Researcher: The target is a spore coat protein U/FanG domain-containing protein from Aphanizomenonaceae.

Target sequence: MSLRPFFIASSLILSPLAAIGFGSAAFAQATSTSNIPLGITVPARATINAVATSQAANLENAIQFSQVGLQYAKIADFTVSTNVTTATLTTTSTNAGALKNSNNDTIPYKIAVSLDGSLTQPFEYKTLENYSFPFGNNSNLDLHIEINNTGSIKAGTYSDTLTLTLSAGS

Starting minibinder: GIFPKERFFRDGDNEYAIAFIFRIEPDGSVRVRARKFLVSRDADGDRSYRLLRERDVEPDDVDDVQ

Predicted structure:
């Protein structure tokens, strides 16, 4: 029914009716209304504060390279704060999730975000993953690294730079 | 879901951690996977871990896993 929009335009016509009575006139109560539009724009914000552990730059002190297999270390503590419903943490690195030496040998690694240093939640280690955070302050976050010592890692000084970027919007 | 915390313990000169992953299957049964780690600590107290083994365990046996 397309006549509904017409009632909006017709709101300019007020007809007080139902005059039934003994000489009574229909009364419209006089009313005076003033509308004051109010508005505010709050800019979107997202903040990350990360502090590397001493293990991050000195993984040989945490990873037992004499032992083959999967090994883990905490590499950062961090906090996320946002005023939007969902903020997205993007992880990237200079060497695409690998430590690299001067000869371009690589040690691939995976990362995971956890709460309060937990090993179990949320523990799915992935190569450079995105994470979502809700409105407010998200503290006591940890970043962990997973390295598989294959027993075939060449000597050298290996490095990478992991970048954490928090975005408040699409 | 059930999210138990990690359990830390010593055995001899070594420190270990056991982590449990609980899954509720579509039929309502519970599966538990135990993961055992050797724990190391640096001078700042930051932890590192080496996965030693993992296996399925019965839910009733969780408190006895070592």
């Amino acid at each position: 029914m397309s006549l509904r929009p017409f009632f909006i335009a017709s709101s300019l016509i007020l007809s007080p009716l139902a005059a039934i009575g003994f000489g009574s006139a229909a009364f419209a109560q006089a009313t005076s209304t003033s509308n004051i539009p109010l508005g505010i724009t709050v800019p979107a914000r997202a903040t990350i504060n990360a502090v590397a552990t001493s293990q991050a730059a000195n993984l040989e002190n945490a990873i037992q390279f004499s032992q083959v297999g999967l090994q883990y270390a905490k590499i950062a503590d961090f906090t996320v704060s946002t005023n939007v419903t969902t903020a997205t943490l993007t992880t990237t690195s200079t060497n695409a999730g690998a430590l690299k030496n001067s000869n371009n040998d690589t040690i691939p690694y995976k990362i995971a975000v956890s709460l309060d240093g937990s090993l179990t939640q949320p523990f799915e280690y992935k190569t450079l993953e995105n994470y979502s955070f809700p409105f407010g302050n998200n503290s006591n976050l940890d970043l962990h690294i997973e390295i598989n010592n294959t027993g075939s890692i060449k000597a050298g000084t290996y490095s990478d730079t992991l970048t954490l970027t928090l975005s408040a919007g699409s | 879901g059930i999210f138990p915390k990690e359990r830390f313990f010593r055995d001899g000169d070594n420190e270990y951690a056991i982590a449990f992953i609980f899954r509720i299957e579509p039929d309502g049964s519970v599966r538990v996977r135990a993961r055992k780690f050797l724990v190391s600590r640096d001078a700042d107290g930051d932890r590192s871990y080496r996965l030693l083994r993992e296996r399925d365990v019965e839910p009733d046996d969780v408190d006895d896993v070592q």

Modeller: Every structure and outcome here is a computed prediction, with nothing measured in a lab.

Researcher: The first step is Ser48Asn. Binder Ser48, on strand 4, hydrogen-bonds to target Ala62's backbone and touches Ala62 and Ala73. True or false: this costs binding.

Modeller: True, predicted binding drops, and no reliable pose emerges. Asparagine may be too large for that close approach.

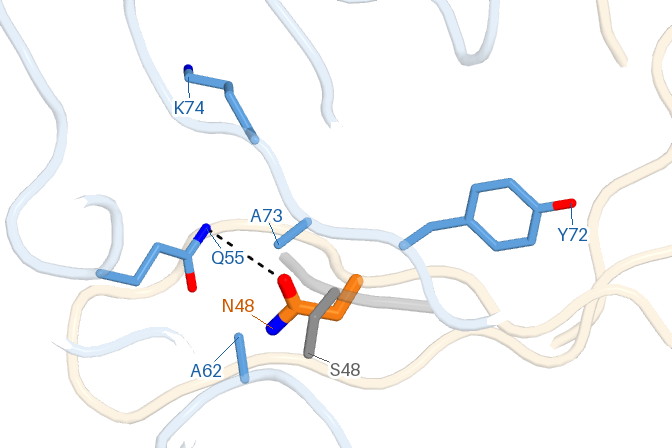
Ser48Asn near target Ala62 and Ala73, with the old side chain gray, the new orange and target residues blue. The close-ups each come from a single predicted structure, whose polar contacts are dashed; the text follows the consensus of the predictions, so the two can differ.

Researcher: Glu6, on strand 1, hydrogen-bonds to target Ser118 and the Leu119 and Thr120 backbones. Would Glu6Ser be an upgrade?

Modeller: No, a predicted downgrade, with placement uncertain. Serine probably cannot span those bonds, which this starting design may need.

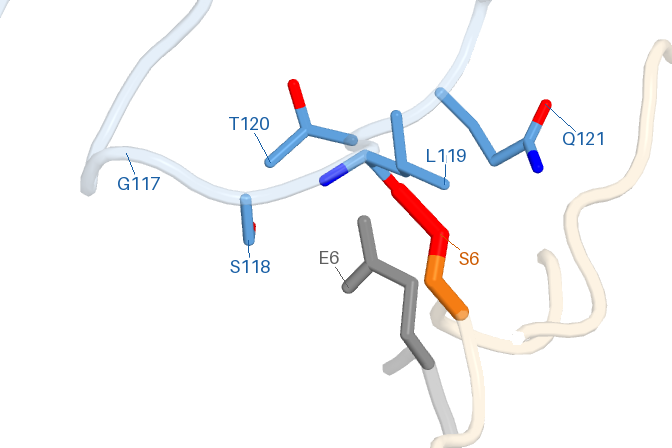
Glu6Ser beside target Ser118, Leu119 and Thr120.

Researcher: Asp42 hydrogen-bonds to target Ser54, while Arg50 lies against target Gln67 and Gln71. Does binding rise after Asp42Ser with Arg50Lys?

Modeller: No, it is predicted to fall. There is no dependable pose, and neither replacement can be blamed alone.

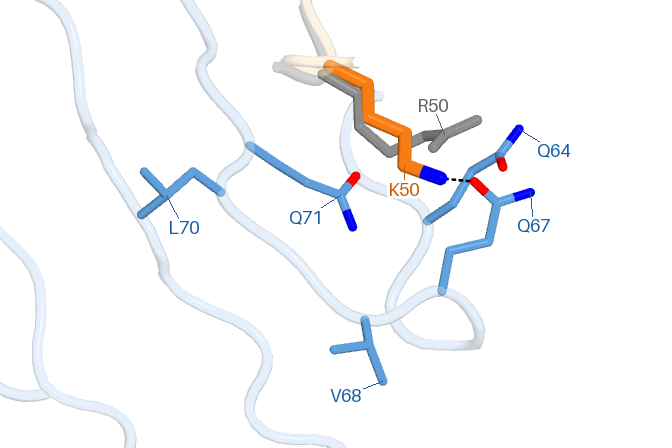
Arg50Lys near target Gln67 and Gln71.

Researcher: Is Arg50Gln alone, beside those same glutamines, likely to harm binding?

Modeller: Yes, it is modelled as harmful, leaving the docking unclear. Glutamine may lack the reach or charge useful here.

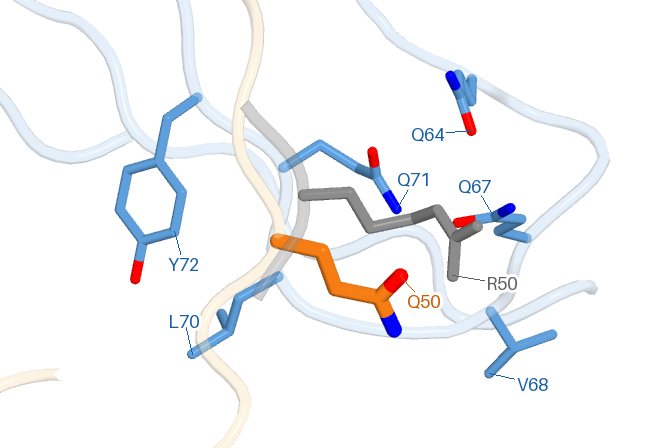
Arg50Gln near target Gln64, Gln67 and Gln71.

Researcher: Tyr49, on strand 4, pairs backbones with target Tyr72 and rests against Tyr72 and Leu119. How does Tyr49Val alter the interaction?

Modeller: The computed interaction is diminished, with no settled pose. Valine suits strands, so the missing ring is the likelier cause.

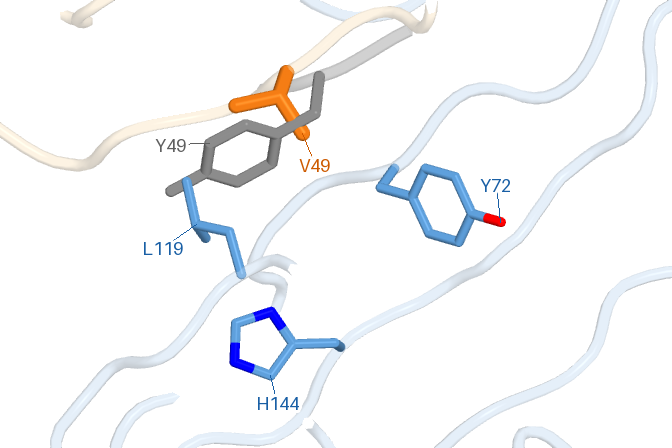
Tyr49Val beside target Tyr72 and Leu119.

Researcher: Back to Glu6 and its bonds to the target's Ser118 loop: is Glu6Asp a help, a hindrance or neither?

Modeller: A predicted hindrance, again without a trustworthy pose. The charge is kept, suggesting that length matters in this setting.

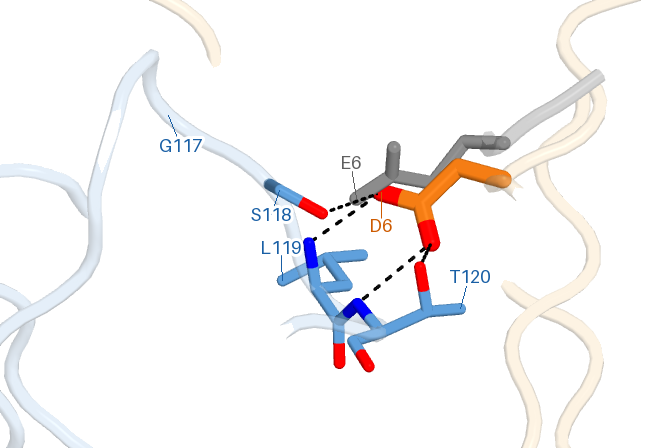
Glu6Asp beside target Ser118, Leu119 and Thr120.

Researcher: Phe20 grazes target Thr120, and Leu51 packs and pairs backbones with target Leu70. True or false: Phe20Ile with Leu51Phe costs binding.

Modeller: True, predicted binding declines, so the starting design remains the incumbent, our best so far. Phenylalanine might crowd Leu70, but the pose is uncertain and either replacement could be responsible.

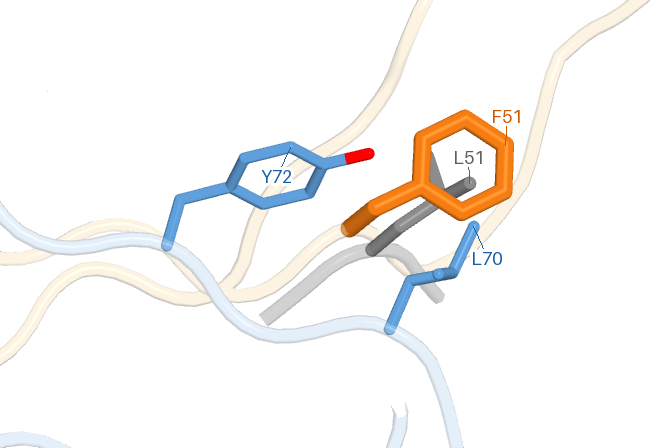
Leu51Phe laid onto the earlier design's pose, near target Leu70 and Tyr72.

Researcher: Ser40, on strand 3, only brushes target Gln64. Suppose someone swaps in Ser40Arg. Is that an upgrade?

Modeller: Yes, a large predicted upgrade, and it becomes the incumbent. Arg40 lies along Gln64 and hydrogen-bonds to target Ala62's backbone. Its length probably carries a hydrogen-bond donor across a gap serine cannot bridge.

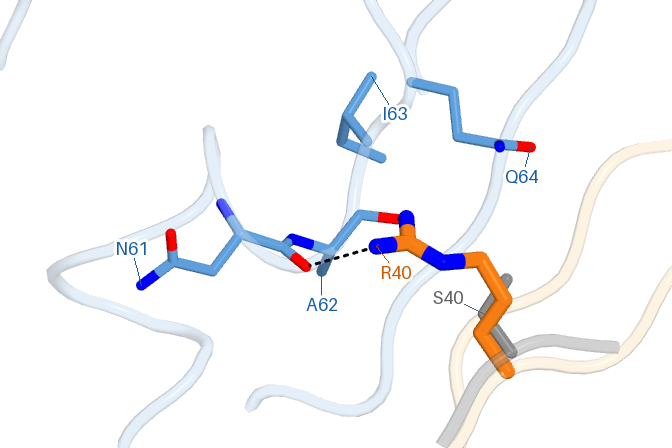
Ser40Arg beside target Ala62 and Gln64.

Researcher: Ala19 now touches target Leu119. Asp46 touches target Thr53 and forms a salt bridge with Lys74, but sits near the target's like-charged Asp77. Does binding rise after Ala19Asn with Asp46Leu?

Modeller: Yes, computed binding rises, and both carry forward. Leu46 rests on target Gln55, while Asn19 skims target Gln121. Binder Arg35 gains bonds to the target's Gln121 and Pro122 backbones, and Glu6 trades its bonds to target Ser118 and Leu119 for another to Thr120. Relieving repulsion may outweigh the lost salt bridge, though neither replacement is isolated.

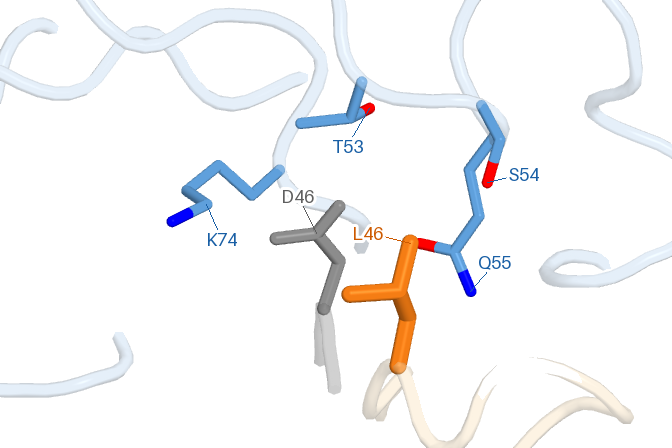
Asp46Leu near target Thr53, Gln55 and Lys74.

Researcher: Besides making those backbone bonds, Arg35 leans on target Phe123. Is Arg35Ala likely to be harmful?

Modeller: Yes, the prediction is weaker binding. Ala35 holds no lasting contact, and a new bond from binder Arg50 to target Gln64 apparently cannot compensate. Alanine is presumably too short to reach the loop.

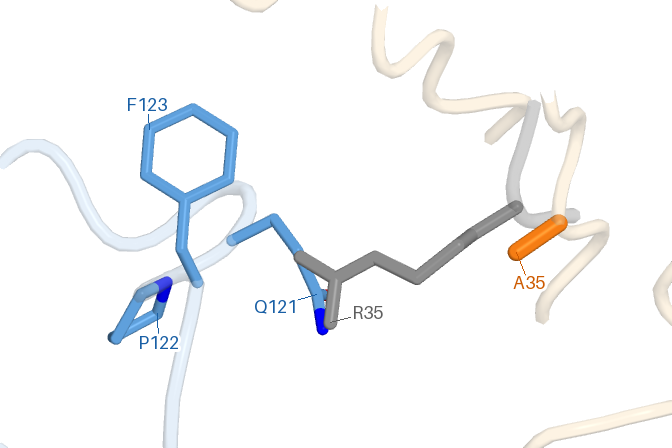
Arg35Ala beside target Gln121, Pro122 and Phe123.

Researcher: On strand 1, Ile2 touches target Phe123, Pro4 has no consistent partner, and Glu6 contacts target Leu119 and bonds to Thr120. How do Ile2Thr, Pro4Ala and Glu6Ala together alter the interaction?

Modeller: The modelled interaction is enhanced, and all three join the incumbent. Thr2 and Ala4 touch target Phe123, Ala6 meets Thr120, and binder Phe8 gains contact with Leu119. Arg35 exchanges its backbone bonds for one to target Tyr72. Removing proline may let the strand settle so that packing replaces glutamate's bonds, but the credit cannot be divided.

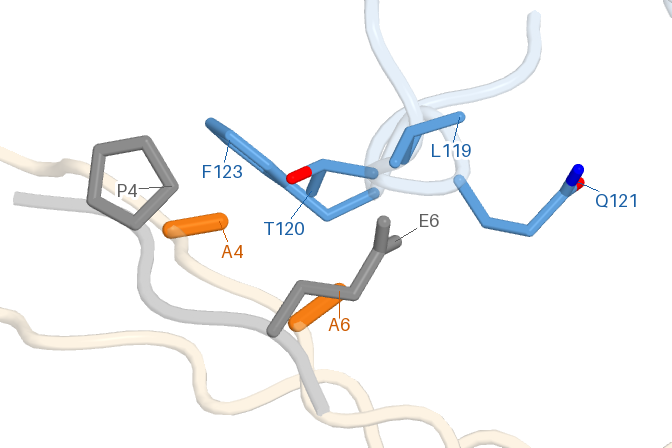
Glu6Ala and Pro4Ala near target Thr120 and Phe123.

Researcher: Arg35 and Tyr49 now both engage target Tyr72, and Tyr49 also touches target Gln121. What is your verdict on Arg35Glu with Tyr49Asn?

Modeller: A severe predicted hindrance, with no credible pose. Reversing a charge and removing an aromatic ring could each contribute.

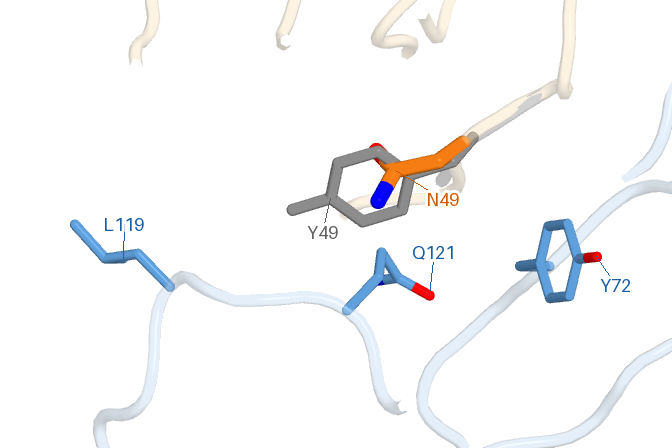
Tyr49Asn laid onto the earlier design's pose, near target Tyr72 and Gln121.

Researcher: Asp42 currently hydrogen-bonds to target Gln55. True or false: Asp42Asn costs binding.

Modeller: False; predicted binding is about the same, and the incumbent keeps aspartate. Asn42 makes the same bond, so the charge seems dispensable. Binder Leu46 gains contact with target Thr53, while Arg40 loses its bond to target Ala62.

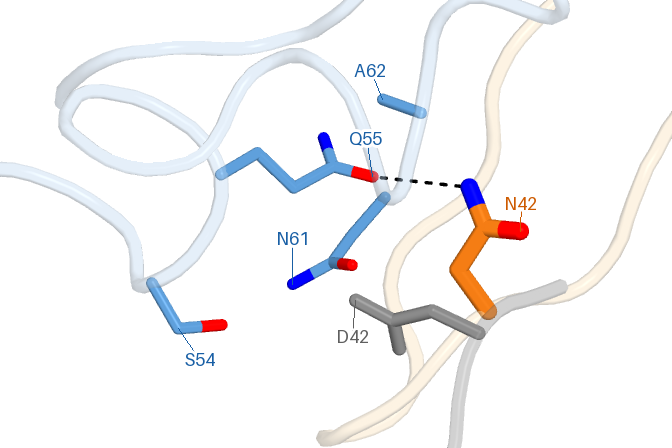
Asp42Asn near target Ser54 and Gln55.

Researcher: Phe37, on strand 3, sits against target Tyr72 and Gln121. Would Phe37Trp be an upgrade?

Modeller: No, a steep predicted downgrade, and the binder cannot be placed reliably. The larger ring system probably overfills a snug site.

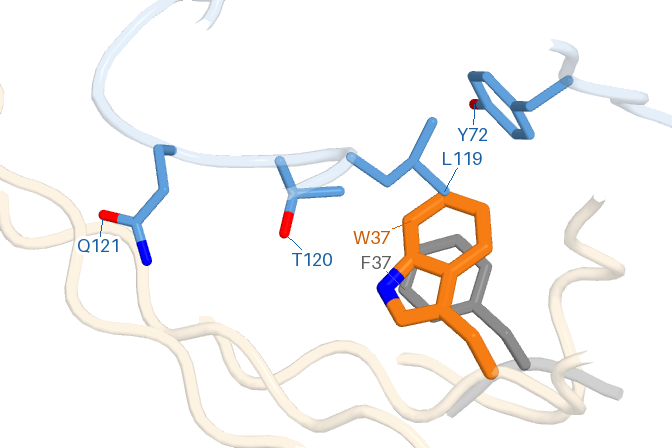
Phe37Trp beside target Tyr72 and Gln121.

Researcher: Ile21, on strand 2, touches target Phe123. Does binding rise after Ile21Phe?

Modeller: Yes, it rises in the prediction, giving a new incumbent. Phe21 covers target Pro122 as well as Phe123, plausibly because aromatic rings stack well on both. Arg35 gives up its Tyr72 bond to lie against Phe123 and bond to its backbone, while binder Thr2 loses touch with that residue.

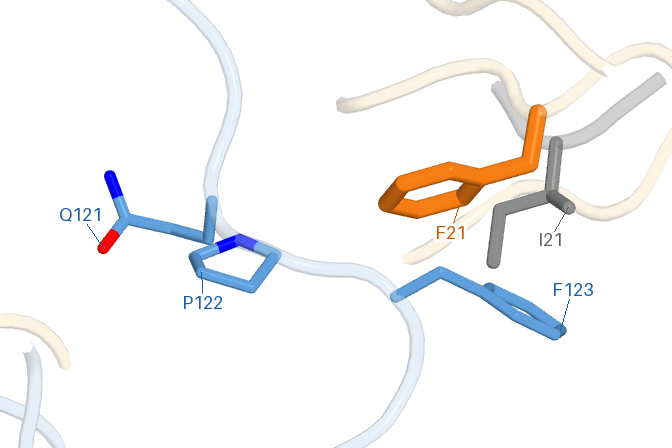
Ile21Phe beside target Pro122 and Phe123.

Researcher: Arg50 hydrogen-bonds to target Gln64 and still lies against Gln67 and Gln71. Is Arg50Lys alone likely to be harmful?

Modeller: No, it is predicted to be roughly neutral, and arginine stays. Lys50 keeps the packing and bonds to target Val68's backbone instead of Gln64. Either long, positive side chain seems adequate in this design.

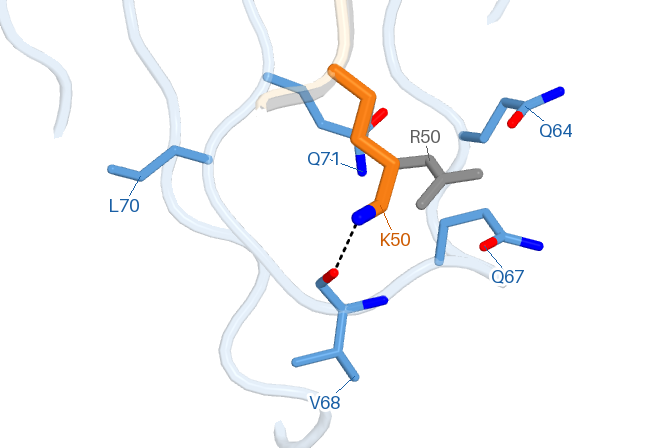
Arg50Lys near target Gln67, Val68 and Gln71.

Researcher: Which design is best overall?

Modeller: The one carrying Ile2Thr, Pro4Ala, Glu6Ala, Ala19Asn, Ile21Phe, Ser40Arg and Asp46Leu. It is predicted to bind far better than the start, with a confidently modelled interface.

Final sequence: GTFAKARFFRDGDNEYAINFFFRIEPDGSVRVRARKFLVRRDADGLRSYRLLRERDVEPDDVDDVQ

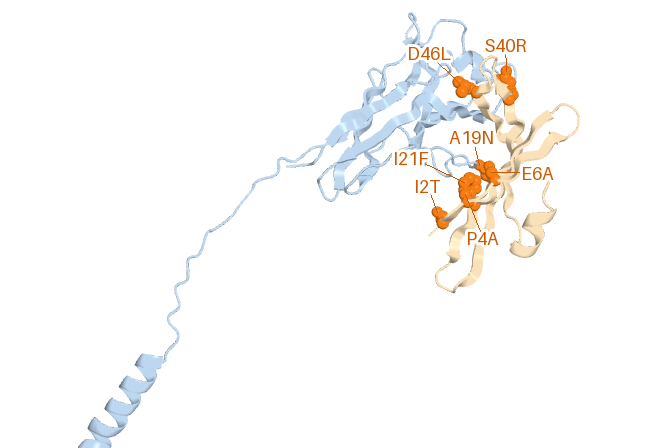
The final complex, with the target pale blue, the binder pale orange and side chains that differ from the start as orange spheres.

Researcher: What does this target want from a binder?

Modeller: The predictions favor a strand that pairs with target Leu70 and Tyr72 through binder Leu51 and Tyr49, supported by phenylalanine at 37, a small serine at 48 and a long, positive residue at 50. Nearby, they favor arginine at 40 reaching target Ala62, and a hydrogen-bonding aspartate or asparagine at 42 facing target Gln55.

Against the target loop from Leu119 to Phe123, they favor phenylalanine at binder position 21 and arginine at 35. Alanines at 4 and 6 also fit there, although they, like Leu46, have support only from combined replacements.

They disfavor extra bulk at 37 or 48, losing the ring at 49, alanine at 35 and glutamine at 50. Shortening Glu6 alone weakens predicted binding in the starting design, yet alanine fits in the remodelled one, so that position is best judged together with its neighbours.